# Reading a minibinder interface on a DUF5667 domain-containing protein

The binder covers a mostly helical surface of a DUF5667 domain-containing protein from the Microgenomates group. Glutamates, arginines and polar amides lie among exposed aromatic rings, and a loop borders the site.

Target sequence: MKKSFLLFFPFFFPLFIFTPYAYAMDRIYPDSVFKYNLKRLEEKVVLFINFSPSSKAKYMQNLLEEREFELEYITETKNIAHIEKTSQRYESSAGQLAEYIKINRLKSLVGSTNDKFEKHAERLKFFRDQFDYRTAEWRFVQNDINSLNIYSKALSSF

Starting binder, 69 residues: MEPTDEEELADARRFAAYLVRRYGRNSEERRARLAAGSPDDPDGLFPIARFRRDPRLEREAQEIYDSLR

Folding the sequences together gives this model.
């Protein structure tokens, strides 16, 4: 009686396929304080170990995209308690990216970075407009838009 | 919901405190943000003209703005 050895191989293939989905967890937002602090710590470690200036700047582009998702969530959920800090993290991320490109003279990344700033400035108008223009929340998001314009001009002229 | 004039001024004061915390004592960065303004309203971050109905509030708004320049 021959035992079929081939029946066991198919079970490894599904596990490999599901691994990417296991890592595609729900995004962690600032209102989940403990988990969010762990997310930020991981990001700082990954940023630190990225030794190539070009690689580090590309990772900083990804971090800026993540800050925009966090700002979108916080504004859409009207989470007043988190708006200032989330806006500050976004603005700081954009400034750090622009500064890093300038200091390391990464001219090849200016185009893609300014394209990202332009797209984000348009999206942030929708986030801003969820608040009355006389509120501090509106001003926080408007300051982020204004900062993107300042950083974009700086990148275009170094 | 529309804030009162007093609430708007309190929010402007809160934002002014944020600019000091965020940019520190580097007044160039604060001034760049004040000069950038909103495309639709040059006073968008500090709407001094909105307080013209109450001279006391207008003076306070002007003092906040001047403290950031």
């Amino acid at each position: 009686m021959k035992k079929s050895f081939l029946l066991f191989f198919p079970f490894f293939f599904p596990l490999f396929i599901f691994t990417p989905y296991a890592y595609a967890m729900d995004r962690i937002y600032p209102d989940s304080v403990f988990k969010y602090n762990l997310k930020r710590l991981e990001e700082k470690v990954v940023l630190f170990i990225n030794f190539s200036p070009s690689s580090k700047a590309k990772y900083m582009q990804n971090l800026l995209e993540e800050r925009e998702f966090e700002l979108e969530y916080i504004t859409e959920t009207k989470n007043i308690a988190h708006i200032e800090k989330t806006s500050q993290r976004y603005e700081s991320s954009a400034g750090q990216l622009a500064e890093y490109i300038k200091i390391n003279r990464l001219k090849s990344l200016v185009g893609s970075t300014n394209d990202k700033f332009e797209k984000h400035a348009e999206r942030l108008k929708f986030f801003r407009d969820q608040f009355d223009y006389r509120t501090a929340e509106w001003r926080f998001v408007q300051n982020d838009i204004n900062s993107l314009n300042i950083y974009s001009k700086a990148l275009s002229s170094f | 919901m529309e804030p009162t004039d007093e609430e708007e001024l309190a929010d402007a004061r809160r934002f002014a405190a944020y600019l000091v915390r965020r940019y520190g004592r580097n007044s160039e960065e604060r001034r760049a943000r004040l000069a950038a303004g909103s495309p639709d309203d040059p006073d968008g971050l500090f709407p001094i003209a909105r307080f013209r109905r109450d001279p006391r509030l207008e003076r306070e708004a002007q003092e906040i703005y001047d403290s950031l320049r």

All structures and binding outcomes here are computed predictions, with nothing measured at the bench. Each mutant is made from the incumbent, the best design so far, and compared with it.

## 1. R33→L and P47→V

Binder R33, in helix 2, forms a salt bridge with target E91, hydrogen bonds to S147 and Y151, and rests against I150. Loop residue P47 lies against target R139.

The mutant scores far below the starting design, which stays. It cannot be placed reliably on the target. Leucine cannot replace arginine's polar bonds, a likely cause, though losing the proline may also loosen the loop.

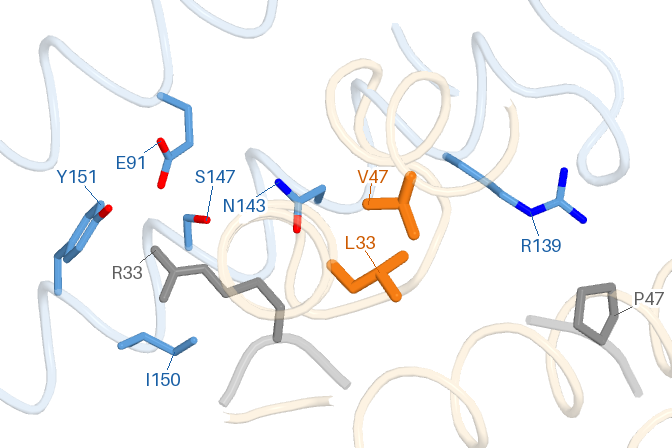
R33→L and P47→V laid onto the earlier pose, with old side chains gray, new ones orange, and target residues including E91, R139 and Y151 blue. Only one of the repeated predictions is pictured each time, with dashes for its possible hydrogen bonds; the text goes by what most predictions agree on, which may be fewer bonds.

## 2. R21→Y and G37→L

R21, on binder helix 1, pairs with target E84, while the binder's loop glycine G37 grazes target Q142 and N146.

This pair scores far below the incumbent, and its binding mode is uncertain. Tyrosine removes the charge facing E84, and leucine may crowd or strain the loop. Either could be responsible.

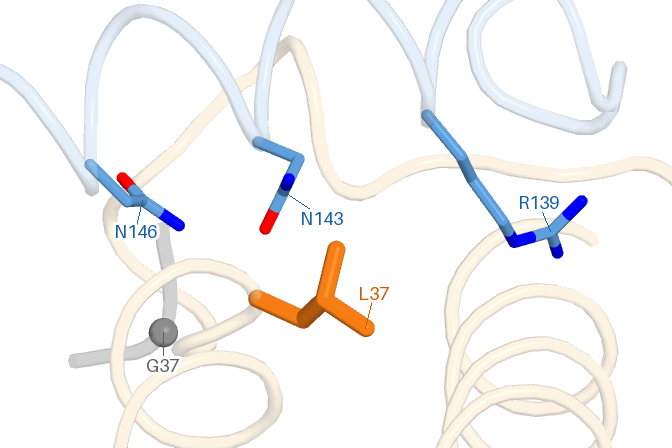
G37→L laid onto the earlier pose, beside target R139, N143 and N146.

## 3. L19→T and Y23→H

In binder helix 1, L19 just brushes target N143. Y23 hydrogen bonds to target E91 and N143 and leans on E91.

The result scores below the incumbent. H23 keeps only the bond to E91, and T19 has no persistent contact. Histidine may be too short to span both partners, although threonine could also weaken the helix.

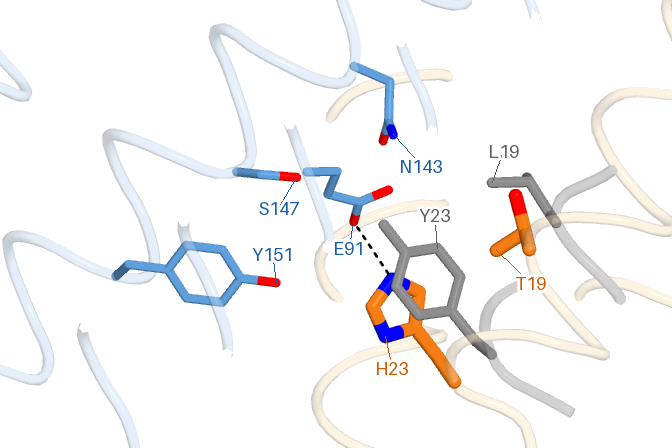
Y23→H and L19→T with target E91, N143, S147 and Y151.

## 4. L45→I and R69→V

Binder loop residue L45 makes a backbone hydrogen bond to target R139 and sits against R139 and Q142. R69, at the binder's C terminus, has no regular partner on the target.

The mutant scores above the starting design, and both swaps carry forward. I45 keeps leucine's contacts and adds target N143, while V69 stays unengaged. A closer fit of the branched isoleucine is plausible, but the swaps are not tested separately.

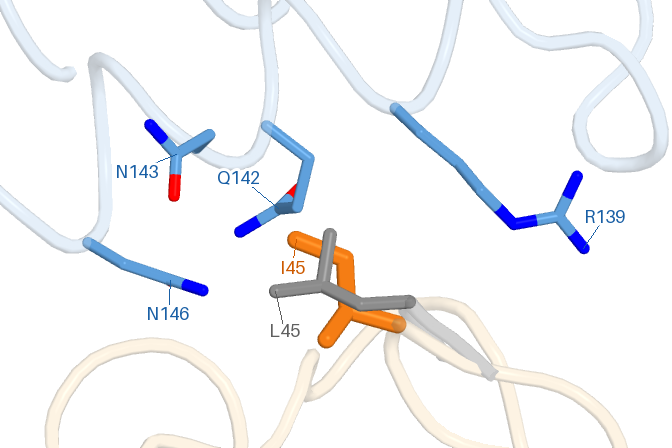
L45→I with target R139, Q142, N143 and N146.

## 5. Y18→I and D41→N

Y18, on binder helix 1, lies across target E84, Q88 and F140. Binder loop residue D41 touches target W138.

Together the swaps score far below the incumbent, leaving no trustworthy model of the complex. Isoleucine probably cannot cover the patch as a broad ring does, and neutralizing D41 may add to the cost.

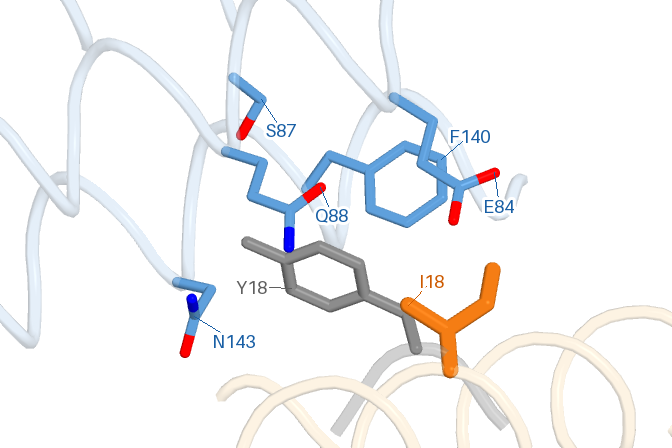
Y18→I with target E84, Q88 and F140.

## 6. R14→H and A36→I

Binder R14, in helix 1, contacts target A136 and F140 and forms a salt bridge with E137. A36, in a binder loop, meets target N146.

This mutant scores below the incumbent. H14 keeps F140 and hydrogen bonds to target E84, but gives up A136 and E137. I36 still meets N146, while binder I45 and P47 lose packing. The missing salt bridge or a displaced loop could explain the drop.

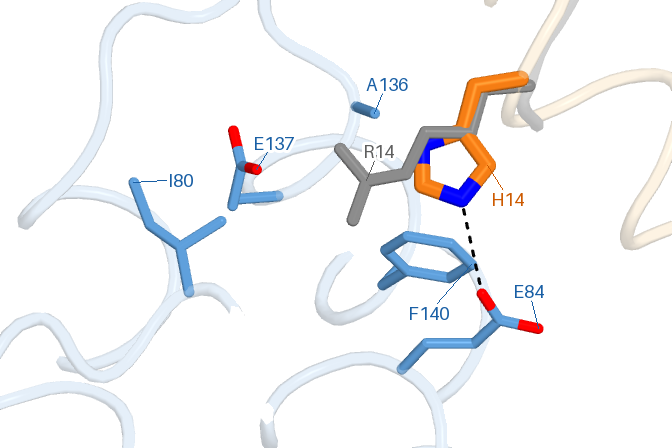
R14→H with target E84, A136, E137 and F140.

## 7. E2→Y and R21→I

Near the binder's N terminus, E2 lies along target R134 and pairs with its charge. Binder R21 pairs with target E84.

The combination scores far below the incumbent. Y2 rests on target D132 and R134, and I21 makes no lasting contact. Both swaps remove salt bridges, which suggests that nonpolar contact is a poor substitute for charge pairing, though their separate costs are unknown.

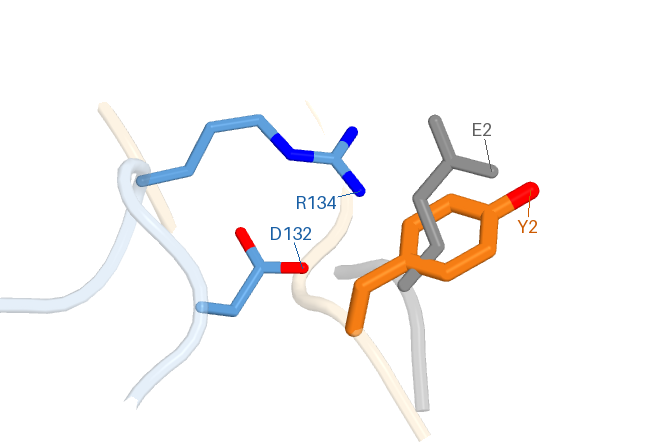
E2→Y with target D132 and R134.

## 8. D11→Y

D11, on binder helix 1, touches target T135 and A136 and hydrogen bonds to the A136 backbone, close to the like charge of E137.

Tyrosine scores below the incumbent. It keeps the packing and removes the like charge, but loses the hydrogen bond, and binder R14 switches from target E137 to E84. The backbone bond seems worth more than relief from repulsion.

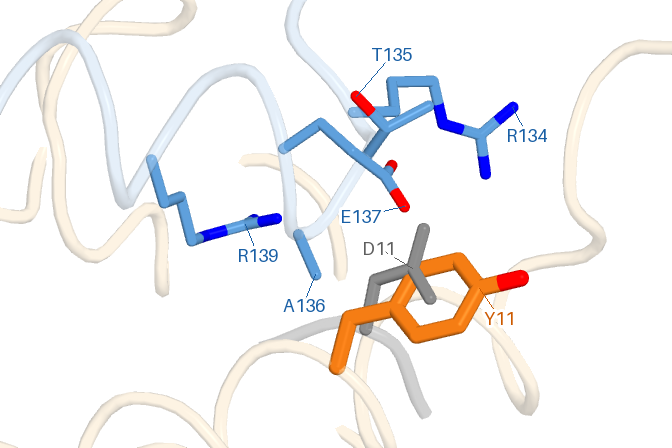
D11→Y with target T135, A136 and E137.

## 9. G37→I

In the incumbent, binder G37 makes only glancing contact with target N146.

The swap scores below the incumbent. I37 reaches target N143, but binder I45 loses its contact with Q142 and N143, and binder Y23 no longer leans on target E91. The added bulk appears to displace existing packing.

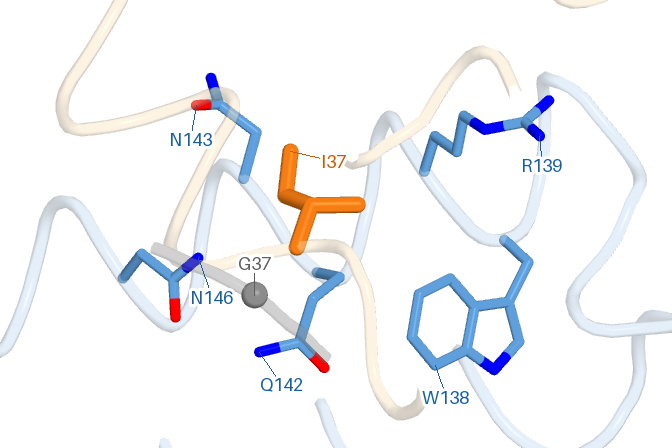
G37→I, with the old binder laid onto the new pose, near target Q142, N143 and N146.

## 10. R22→L

R22, on binder helix 1, rests against target Q88 and forms a salt bridge with E91.

Leucine scores about level with the incumbent and is not kept. L22 lies against E91, while binder Y18 gains a hydrogen bond to the target Q88 backbone and binder Y23 gains one to target S147. These may offset the lost salt bridge.

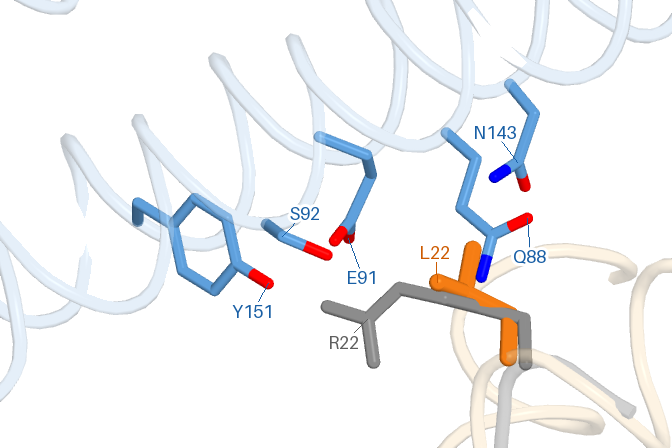
R22→L with target Q88, E91 and S92.

## 11. D11→E

Binder D11 sits against target T135 and A136, bonding to the A136 backbone with E137 nearby.

Glutamate scores above the incumbent and is carried forward. E11 keeps the backbone bond and the T135 contact, remains near E137, and no longer presses against A136. Its extra methylene may allow a more relaxed bond geometry, but the contacts alone do not explain the gain.

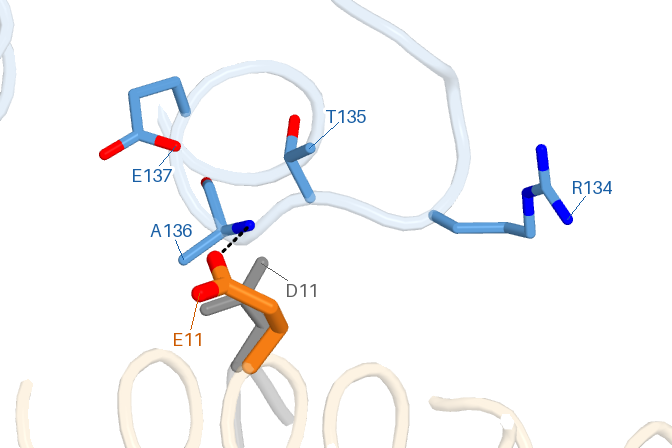
D11→E with target R134, T135, A136 and E137.

## 12. E63→R

E63 lies on binder helix 3 and has no sustained contact with the target.

The charge reversal scores far below the incumbent. R63 finds no target partner either, yet the binder shifts and its Y23 loses packing against target E91. An indirect effect on the binder's fold or charge balance is possible, but no direct contact accounts for it.

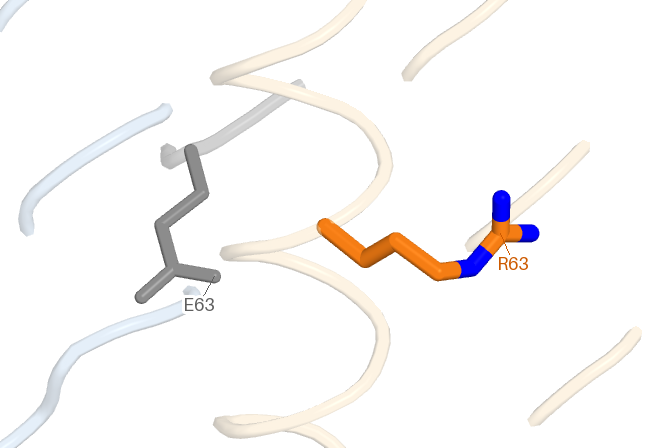
E63→R, with the old binder laid onto the new pose and no target residue close enough to draw.

## 13. E11→Y and A12→L

Binder E11 touches target T135 and bonds to the A136 backbone. Its helix neighbor A12 does not engage the target.

This mutant scores far below the incumbent, with no dependable placement on the target. Losing the carboxylate probably hurts, as in mutant 8, and adjacent bulky side chains may be hard to accommodate.

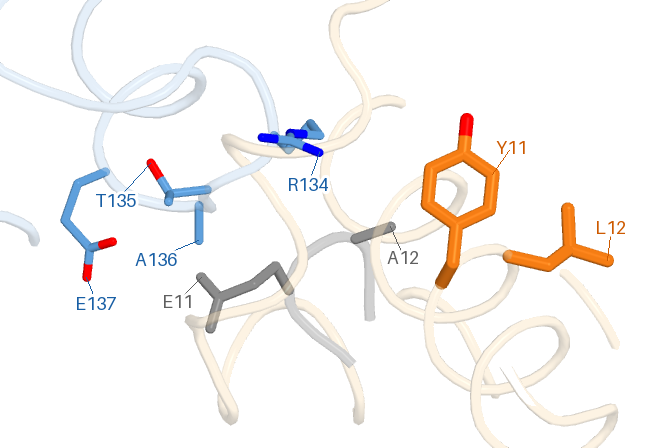
E11→Y and A12→L laid onto the earlier pose, near target T135, A136 and E137.

## 14. E11→Y and E63→R

Here binder E11, with its bond to the target A136 backbone, changes together with E63, away from the interface.

The pair scores below the incumbent. Y11 touches target T135 and A136 without the hydrogen bond, and binder R14 again trades target E137 for E84. The drop is smaller than with E63→R alone, so the effects do not simply add. A salt bridge gained between binder E8 and target R139 may cushion it.

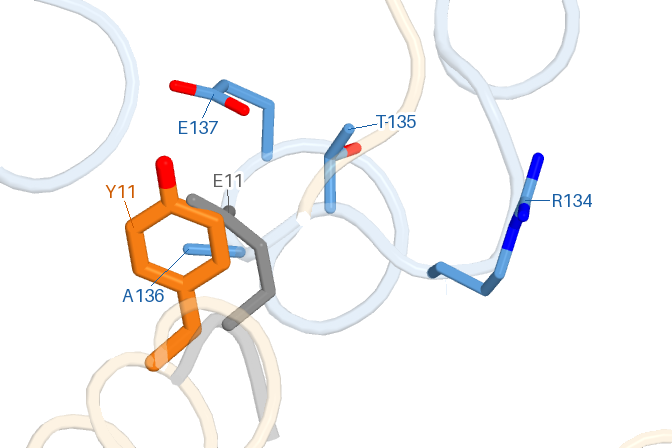
E11→Y with target R134, T135, A136 and E137.

## 15. A12→L

Binder A12, on helix 1 without a stable target contact, now changes alone.

The mutant scores roughly even with the incumbent, so alanine stays. L12 reaches target R139 while binder P47 loses it, apparently a fair exchange. Leucine by itself therefore does not explain mutant 13.

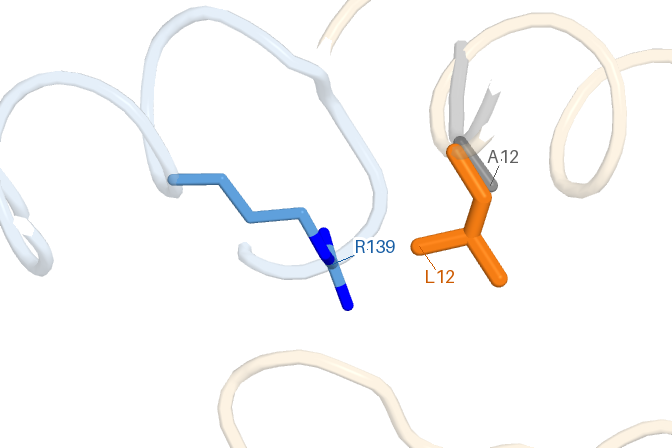
A12→L beside target R139.

## 16. E29→A

E29, on binder helix 2, has no consistent contact with the target.

Alanine scores about the same as the incumbent and is not adopted. A29 makes no lasting contact either, suggesting that this side chain contributes little.

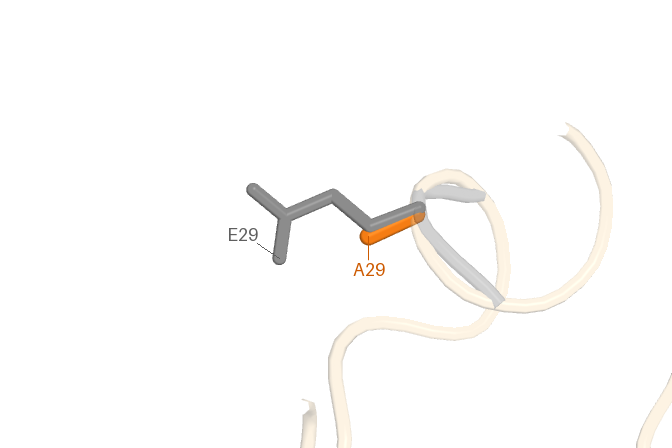
E29→A, with no target residue close enough to draw.

## The best design and what the target wants

The best design is mutant 11, which carries D11→E, L45→I and R69→V and scores far above the start in predicted binding.

Its sequence: MEPTDEEELAEARRFAAYLVRRYGRNSEERRARLAAGSPDDPDGIFPIARFRRDPRLEREAQEIYDSLV

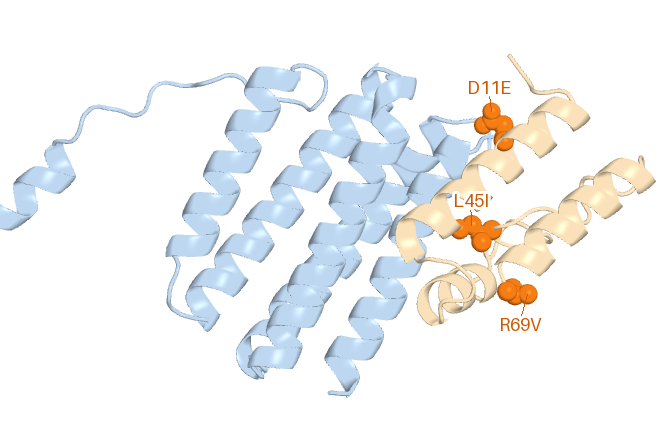
The whole final complex, with the target pale blue, the binder pale orange, and side chains that differ from the start as orange spheres.

The predictions favor an aromatic center on binder helix 1. F15 lies against target R139, F140 and N143, Y18 covers E84, Q88 and F140, and Y23 links E91 with N143. F15 is never swapped, so its case rests on contacts alone.

Around that center they favor complementary charges: binder E2 and D41 face target R134 and R139, while binder R14, R21 and R33 face target E137, E84 and E91. Mutants that alter these residues, Y18 or Y23 all score lower, but each carries a second swap, so individual contributions remain uncertain. Binder R22, by contrast, can give up its salt bridge for leucine.

Binder position 11 is best served by a carboxylate that bonds to the target A136 backbone, with glutamate ahead of aspartate and tyrosine behind both. In the binder loop over target R139, Q142 and N143, the predictions favor glycine at 37 and probably isoleucine at 45. They argue against crowding that loop, trading polar anchors for bulk, and reversing the charge of binder E63, even though it lies outside the interface.